# Residue replacements in a nanobody designed against osmotically inducible protein C

Target, osmotically inducible protein C: MKVNIERLDDAFHMRASNENGNTIEMDTSASHGGSGQGVSPMQLLLAGVGGCSAIDIISILKKQKQPLGKFTIEVDGSRVDATPSVFEKIKVTYRLHGDLDENKVRKAIDLSVEKYCSVSKMLEKTAEIETAFEIIRD

Starting nanobody, numbered sequentially along the chain: QVKLEESGGGLVQAGGSLRLSCAASGSIDSIVEMGWFRQAPGKEREFVADILLFDDGQYYADSVKGRFTIYRDNYKNTVYLQMNSLKPEDTAVYYCNAEDISAGLLYWGQGTQVTVSS

Predicted complex (target, then binder):
Amino acid sequence: MKVNIERLDDAFHMRASNENGNTIEMDTSASHGGSGQGVSPMQLLLAGVGGCSAIDIISILKKQKQPLGKFTIEVDGSRVDATPSVFEKIKVTYRLHGDLDENKVRKAIDLSVEKYCSVSKMLEKTAEIETAFEIIRD
Amino acid sequence: QVKLEESGGGLVQAGGSLRLSCAASGSIDSIVEMGWFRQAPGKEREFVADILLFDDGQYYADSVKGRFTIYRDNYKNTVYLQMNSLKPEDTAVYYCNAEDISAGLLYWGQGTQVTVSS
Repeated sequence: MKVNIERLDDAFHMRASNENGNTIEMDTSASHGGSGQGVSPMQLLLAGVGGCSAIDIISILKKQKQPLGKFTIEVDGSRVDATPSVFEKIKVTYRLHGDLDENKVRKAIDLSVEKYCSVSKMLEKTAEIETAFEIIRD
Repeated sequence: QVKLEESGGGLVQAGGSLRLSCAASGSIDSIVEMGWFRQAPGKEREFVADILLFDDGQYYADSVKGRFTIYRDNYKNTVYLQMNSLKPEDTAVYYCNAEDISAGLLYWGQGTQVTVSS
């Protein structure tokens, strides 16, 4: 598995691409000399936890015959007051739309975060990962 | 790699019973679903039953509901298909399958023949 990263300006605006040409843009904040034209590298780790677990949850719910509609995820990371300032706690909140069984949703989330999600299994070695969810029945 | 080994097929009279077994071995930690498909001569392979390994959820084709039961051994990677009240229409090669959590990663057994005589 490879990604290529290219600097796009004379500062910190970067583009990562995979072998298929799909891209994500990175930058840093104005207070660190960036232009705010992408997510930060630390934010990519949060997106990785949310995205990796989402893929598992969607697959498991489909196998459980659950009618998942809209699906959004908030990932909030707290960092230590140290150098380097690593994540000490990551909270992942899943918001799932549909007539879903609460126990099946809980099972899907737990299976992903505790067993299948490689990103969460990597990050849990240095950060506490907490999950919460809300089922939204429209 | 995941390997699937079926057993338990054979010849049986209509109204009789058979129990098929499917043992999974190899890199099985990501297998979340095991099940059975069948293929009669000149027909396409059709779904029979499956079981979700993480919550034991069971699903059946309409043609076998109430006659067939899928279940597994909690301490072995083996799934069973108990087939009761067999009909000549159940005559087919029965294939075990396993699905990885990643959609599209499917593993198949070699198949076991079930023949139901009238």

All structures and binding effects described here are computed predictions, not experimental measurements.

## Trial 1: Val32Leu + Glu33Ser + Asp55Asn + Ile101Leu

In the starting nanobody, the initial reference, Val32 rests against target Lys63 and Tyr116, and Glu33 forms a salt bridge with that lysine. Binder Asp55 hydrogen-bonds to target Gln64, while Ile101 lies against target Ile60 and Tyr116. With these residues replaced, the variant scores far below the reference. It cannot be placed reliably on the target, and loss of the Glu33 charge is one possible cause.

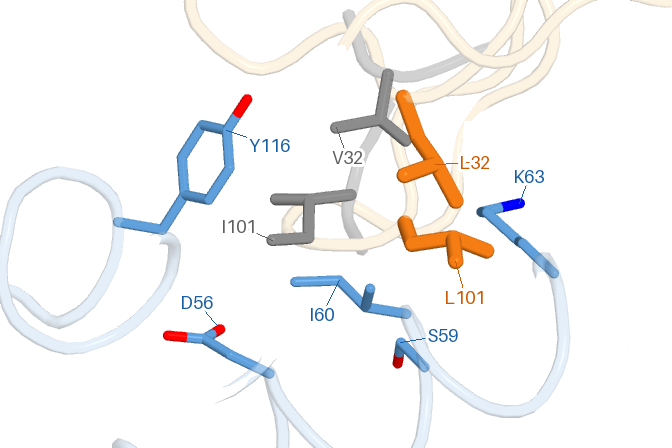
Ile101Leu and Val32Leu are overlaid on the reference pose, with old side chains gray, new ones orange, and target residues including Ile60, Lys63 and Tyr116 blue. Here and below, any dashes link polar atoms that lie close in one sampled model; the discussion ignores those that don't recur across predictions.

## Trial 2: Asp29Gly + Glu33Ile + Leu52Arg + Tyr59Ala

Binder Asp29 grazes target Lys115 and Tyr116, Glu33 pairs with target Lys63, Leu52 contacts target Lys63 and Gln64, and Tyr59 meets target Lys65. Replacing them is predicted to diminish binding. No dependable binding geometry emerges, but removing acids and adding arginine plausibly suits this lysine-rich surface poorly.

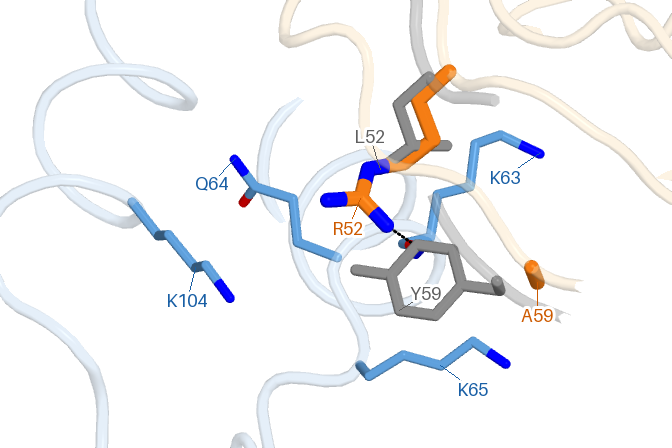
Leu52Arg and Tyr59Ala appear with target Lys63, Gln64, Lys65 and Lys104.

## Trial 3: Val32Trp + Leu52His + Phe54Met + Asp100Glu

Binder Val32 and Leu52 both touch target Lys63, which Asp100 only brushes, and Phe54 sits against target Ile60, Gln64 and Leu111. The combined replacements are predicted to be strongly deleterious. The new contacts are uncertain; tryptophan may crowd the interface, or histidine and methionine may fit the nonpolar surfaces less well.

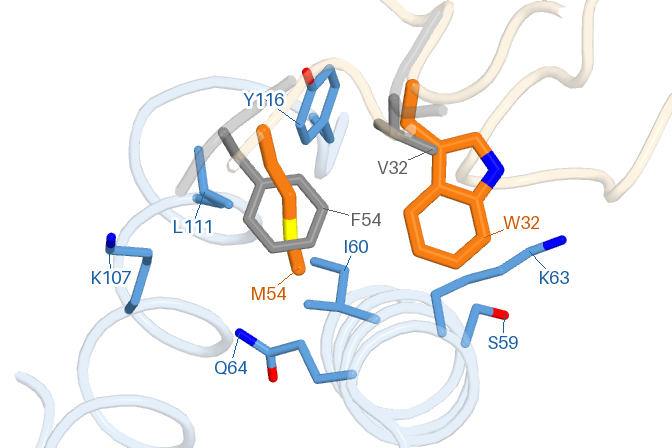
Phe54Met and Val32Trp are shown with target Ile60, Lys63, Leu111 and Tyr116.

## Trial 4: Glu99Asp

This replacement shortens binder Glu99, a CDR3 residue that lies along target Lys63 and forms a salt bridge with it. The change is predicted to be neutral, and the reference stands. Aspartate keeps both interactions, and binder Glu33 settles against the same lysine, suggesting that either acid can reach it.

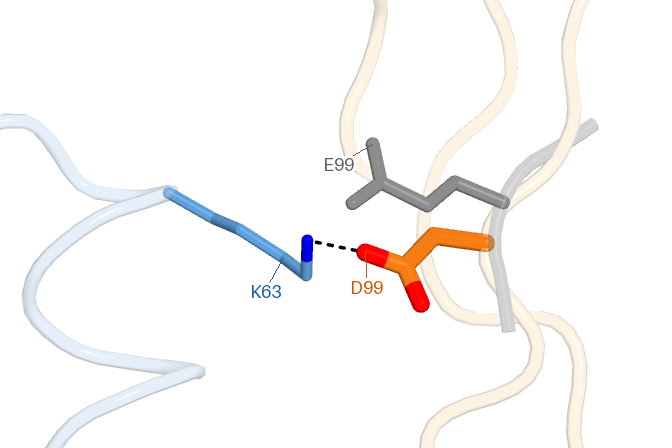
Glu99Asp is shown beside target Lys63.

## Trial 5: Glu99Trp

Binder Glu99, paired with target Lys63, gives way to a large aromatic side chain. The variant scores above the reference and takes its place. Trp99 gives up the salt bridge but lies against target Ser59 and Lys63. Binder Glu33 gains close contact with that lysine, while Val32 loses it. The broad indole surface probably outweighs the lost charge pair, especially as Glu33 still supplies one.

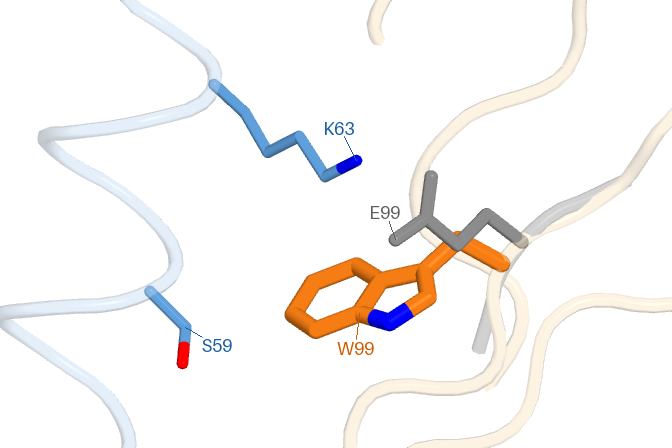
Glu99Trp is shown with target Ser59 and Lys63.

## Trial 6: Val32Thr + Trp99Tyr + Ile101Thr + Ser102Gln

Binder Val32, Ile101 and, marginally, Ser102 touch target Tyr116. Ile101 also meets target Asp56 and Ile60, and Trp99 covers target Ser59 and Lys63. These replacements are predicted to diminish binding sharply. The complex is not reliably modelled, although polar threonines may be poor substitutes for the hydrocarbon around target Tyr116.

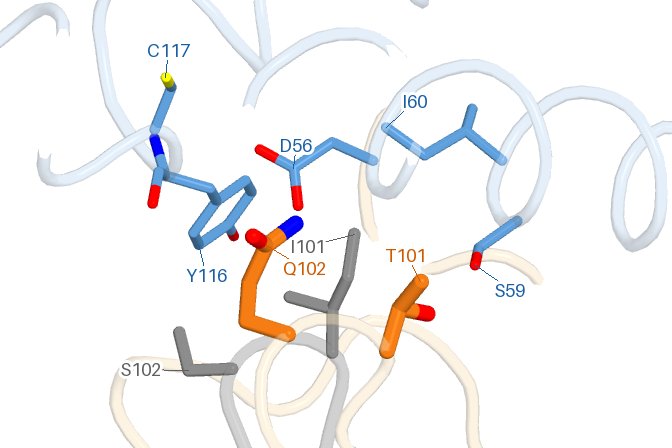
Ser102Gln and Ile101Thr are overlaid on the reference pose near target Asp56, Ile60 and Tyr116.

## Trial 7: Glu33Lys + Leu52Glu + Tyr59Phe + Ile101Arg

Binder Glu33 and Leu52 engage target Lys63, Tyr59 hydrogen-bonds to the backbone of target Gln64, and Ile101 contacts target Asp56, Ile60 and Tyr116. The variant replacing them scores far below the reference. Its placement is unresolved. Charge reversal beside Lys63 and new charges at formerly nonpolar contacts are both plausible penalties.

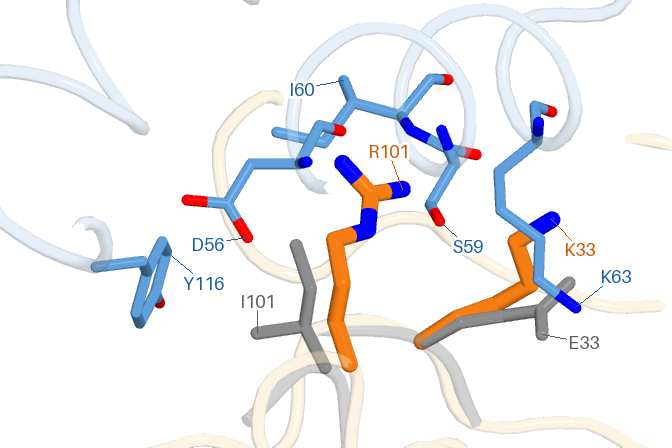
Ile101Arg and Glu33Lys are superimposed on the reference pose with target Asp56, Ile60, Lys63 and Tyr116.

## Trial 8: Leu105Lys

Binder Leu105, which has no persistent contact with the target, becomes lysine. The variant scores about level with the reference and is not carried forward. Lys105 makes no lasting contact either, which probably explains the tolerance for such different chemistry.

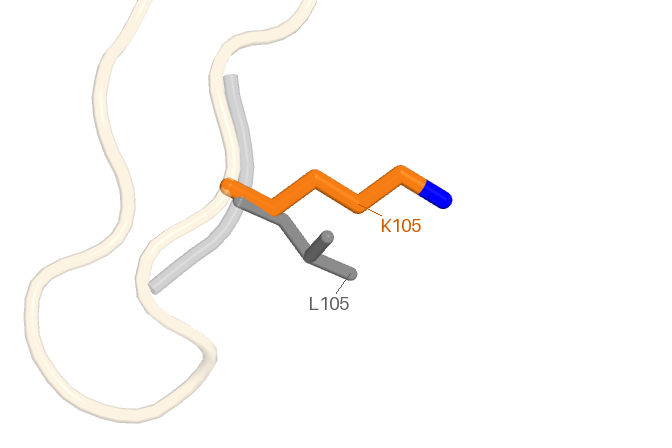
Leu105Lys is shown with no target residue near enough to draw.

## Trial 9: Asp29Tyr + Leu52Asp + Tyr59Val + Ser102Thr

Binder Asp29 and Ser102 skim target Tyr116, while Leu52 and Tyr59 together span target Lys63, Gln64 and Lys65. A large loss of binding is predicted for this set. The new contacts cannot be assigned, but smaller side chains at binder positions 52 and 59 may leave that stretch poorly covered.

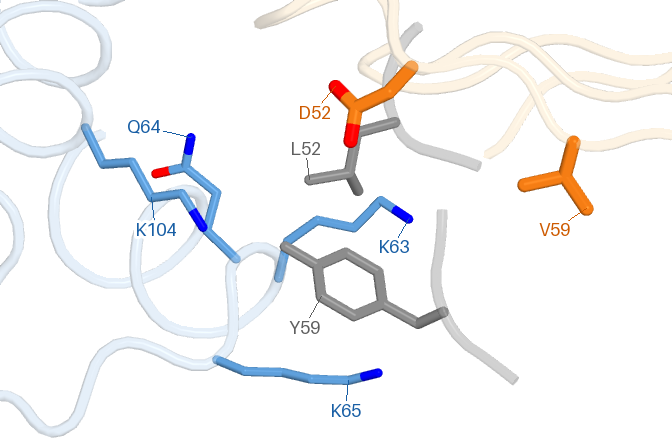
Leu52Asp and Tyr59Val appear with target Lys63, Gln64, Lys65 and Lys104.

## Trial 10: Ser30Gly

Binder Ser30, in faint contact with target Tyr116, loses its side chain. The predicted effect is neutral, so serine stays in the reference. Gly30 remains a marginal contact, and binder Asp29 gains a backbone hydrogen bond to target Tyr116 without evident benefit.

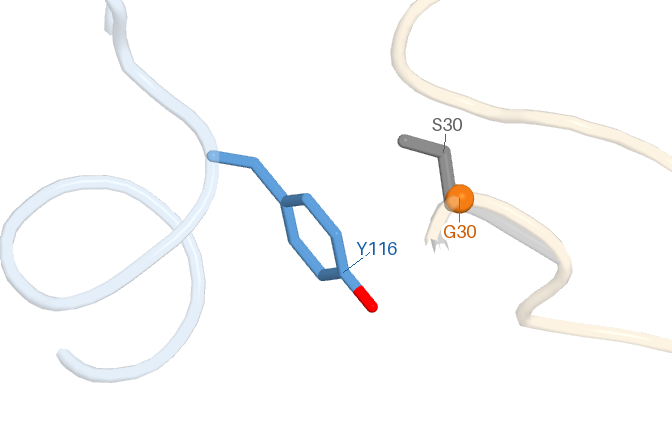
Ser30Gly is shown beside target Tyr116.

## Trial 11: Asp29Ile + Glu33Ala + Phe54Trp + Ser102Tyr

Binder Asp29 and Ser102 lie at the fringe of target Tyr116, Glu33 pairs with target Lys63, and Phe54 nestles among target Ile60, Gln64, Lys107 and Leu111. Together the replacements are predicted to be strongly deleterious. Without a trustworthy bound structure, the lost salt bridge and the bulkier aromatics remain only candidate causes.

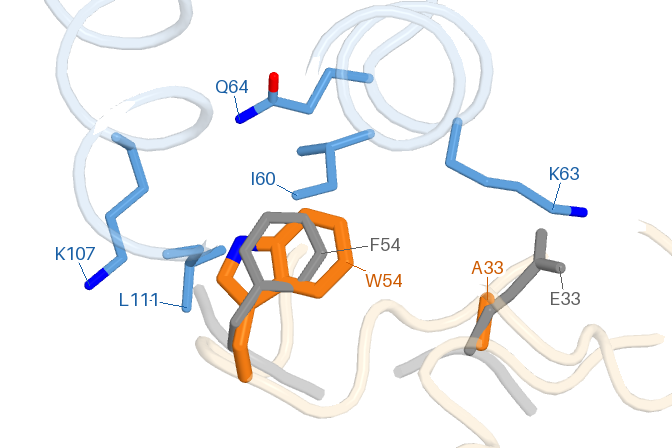
Phe54Trp and Glu33Ala appear with target Ile60, Lys63, Gln64, Lys107 and Leu111.

## Trial 12: Val32Met + Gly57Glu + Tyr59His + Ile101Leu

Binder Val32 touches target Tyr116, Gly57 has no stable partner, Tyr59 engages target Gln64 and Lys65, and Ile101 meets target Asp56, Ile60 and Tyr116. This set is predicted to boost binding and joins Trp99 in the new reference.

Glu57 forms a salt bridge with target Lys104. Met32 and Leu101 preserve their predecessors' contacts, and binder Ser30 sits more firmly against target Tyr116. His59 retains target Lys65 but loses Gln64, including the hydrogen bond. The added charge pair could explain the gain, though no replacement is tested alone.

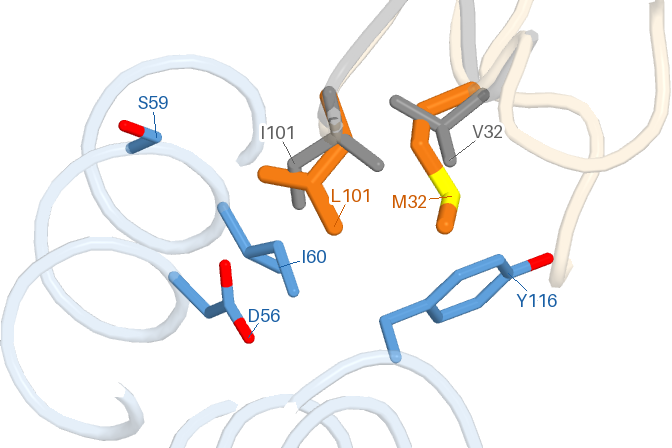
Ile101Leu and Val32Met are shown with target Asp56, Ser59, Ile60 and Tyr116.

## Trial 13: Asp29Ala + Ser30Val + Phe54Tyr + Glu57Phe

Binder Asp29 makes a backbone hydrogen bond to target Tyr116, which Ser30 also contacts. Phe54 occupies the patch around target Ile60 and Leu111, and Glu57 pairs with target Lys104. The variant scores far below the reference. Its geometry is uncertain, but losing the Glu57 salt bridge or burying a tyrosine hydroxyl could be costly.

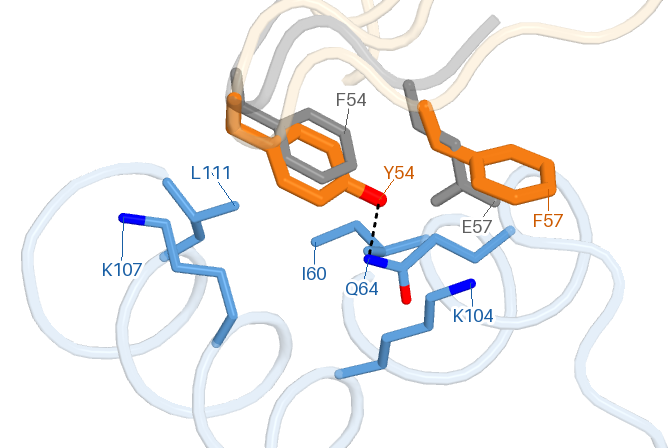
Phe54Tyr and Glu57Phe appear with target Ile60, Gln64, Lys104, Lys107 and Leu111.

## Trial 14: Glu33Leu + Phe54Asp + Glu57Asp + Leu101Tyr

Binder Glu33 and Glu57 pair with target Lys63 and Lys104, respectively, while Phe54 and Leu101 share target Ile60. Changing them is predicted to diminish binding greatly. No clear binding mode results. A likely difficulty is mismatched chemistry, with hydrocarbon replacing a lysine's acidic partner and an acid facing nonpolar surface.

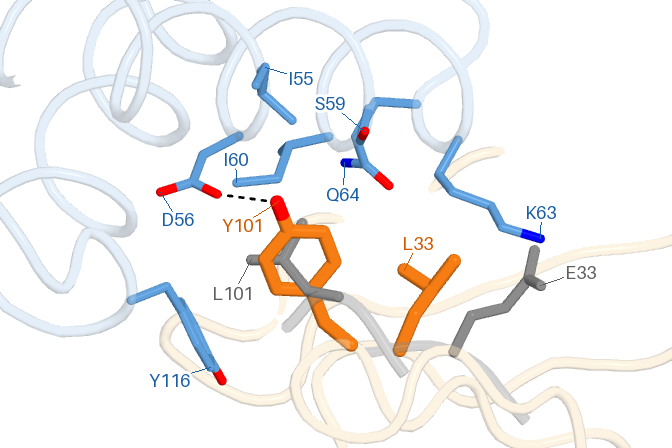
Leu101Tyr and Glu33Leu are shown with target Asp56, Ile60, Lys63 and Tyr116.

## Trial 15: Ser30Met + His59Asp + Trp99Tyr + Ser102Met

Binder Ser30 and, more lightly, Ser102 touch target Tyr116. His59 meets target Lys65, and Trp99 rests on target Ser59 and Lys63. The predicted effect of replacing them is strongly deleterious. The variant cannot be positioned with confidence, and the known contacts offer no clear explanation, although the methionines might crowd Tyr116.

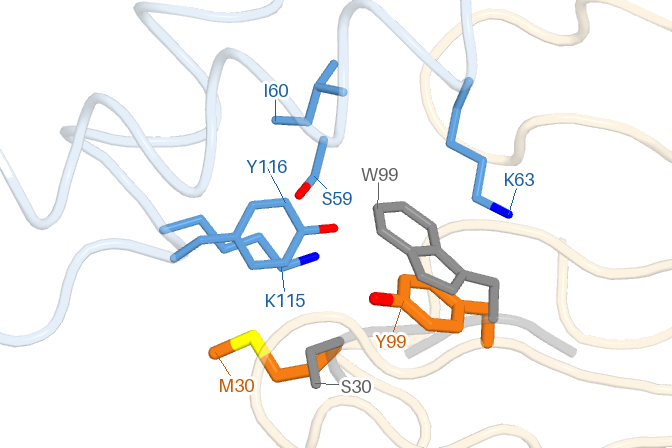
Trp99Tyr and Ser30Met appear with target Ser59, Lys63, Lys115 and Tyr116.

## Trial 16: Ser30Gly + Trp99Asp + Ser102Ala + Leu106Ile

Binder Ser30 and Ser102 border target Tyr116, Trp99 contacts target Ser59 and Lys63, and Leu106 has no consistent target contact. The variant scores above the reference, and all its replacements are carried forward.

Gly30 makes a backbone hydrogen bond to target Tyr116, and Ala102 fits against the same residue. Asp99 restores a salt bridge to target Lys63, while Ile106 stays unengaged. Binder Asp29 gains a salt bridge and a backbone hydrogen bond with target Lys115, and Met32 reaches target Ser59. Small residues may let the loops settle closer to Tyr116. Because Ser30Gly alone is predicted to be neutral, and Asp99 earlier only matches glutamate, the gain may depend on the combination or on the other replacements.

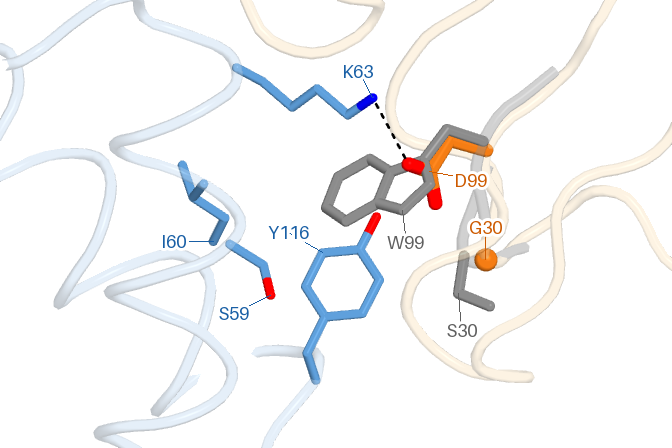
Trp99Asp and Ser30Gly are shown with target Ser59, Ile60, Lys63 and Tyr116.

## Trial 17: Gly30Tyr + Glu33Lys + Leu52Phe + Leu101Gly

Binder Gly30 hydrogen-bonds to target Tyr116, Glu33 and Leu52 engage target Lys63, and Leu101 covers target Asp56, Ile60 and Tyr116. These replacements are predicted to diminish binding severely. The resulting interface is undefined, but repulsion from Lys63 and a cavity at binder position 101 are reasonable suspects.

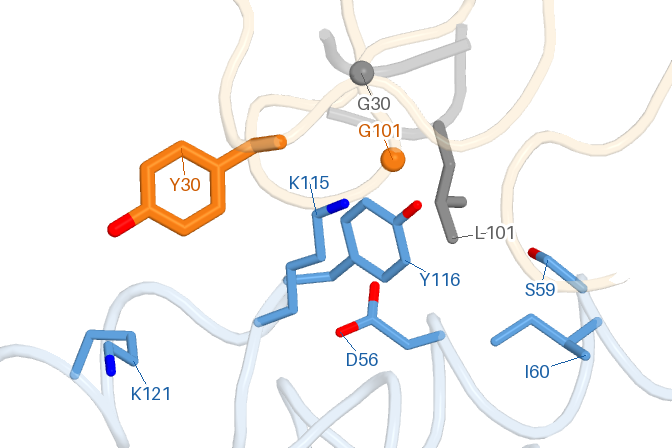
Gly30Tyr and Leu101Gly appear with target Asp56, Ile60, Lys115 and Tyr116.

## Final design and what the predictions favor

The best design comes from trial 16 and carries Ser30Gly + Val32Met + Gly57Glu + Tyr59His + Glu99Asp + Ile101Leu + Ser102Ala + Leu106Ile. It scores far above the starting nanobody, and its interface is predicted with moderate confidence.

Final sequence: QVKLEESGGGLVQAGGSLRLSCAASGSIDGIMEMGWFRQAPGKEREFVADILLFDDEQHYADSVKGRFTIYRDNYKNTVYLQMNSLKPEDTAVYYCNADDLAAGLIYWGQGTQVTVSS

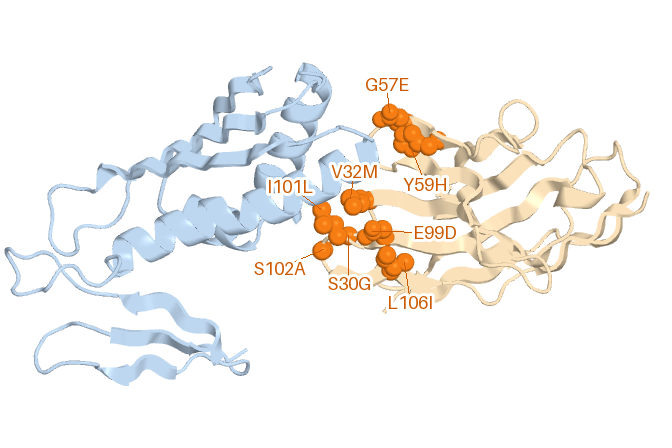
The final complex shows the target in pale blue, the binder in pale orange, and side chains that differ from the start as orange spheres.

The predictions favor nonpolar contacts with the target's helices, accompanied by acids facing its lysines. Binder Phe54 covers target Ile60 and Leu111, Leu52 lies along target Lys63 and Gln64, and leucine or isoleucine at position 101 spans target Ile60 and Tyr116. Binder Met32 ends up against target Ser59 and Lys63, and His59 against the target's loop residue Lys65.

Among the binder's acids, Glu33 and Asp99 pair with target Lys63, Glu57 with target Lys104, and Asp29 with target Lys115. Position 99 also accepts tryptophan, which scores above glutamate in a direct comparison. Small residues are favored at binder positions 30 and 102, beside target Tyr116.

Every variant replacing binder Asp29, Glu33, Leu52 or Phe54 scores below its reference, although these replacements always come in groups, so their individual costs are unknown. On that evidence, the predictions favor keeping these residues and avoiding positive charge near target Lys63, bulk at binder positions 30 and 102, and loss of the branched hydrocarbon at position 101.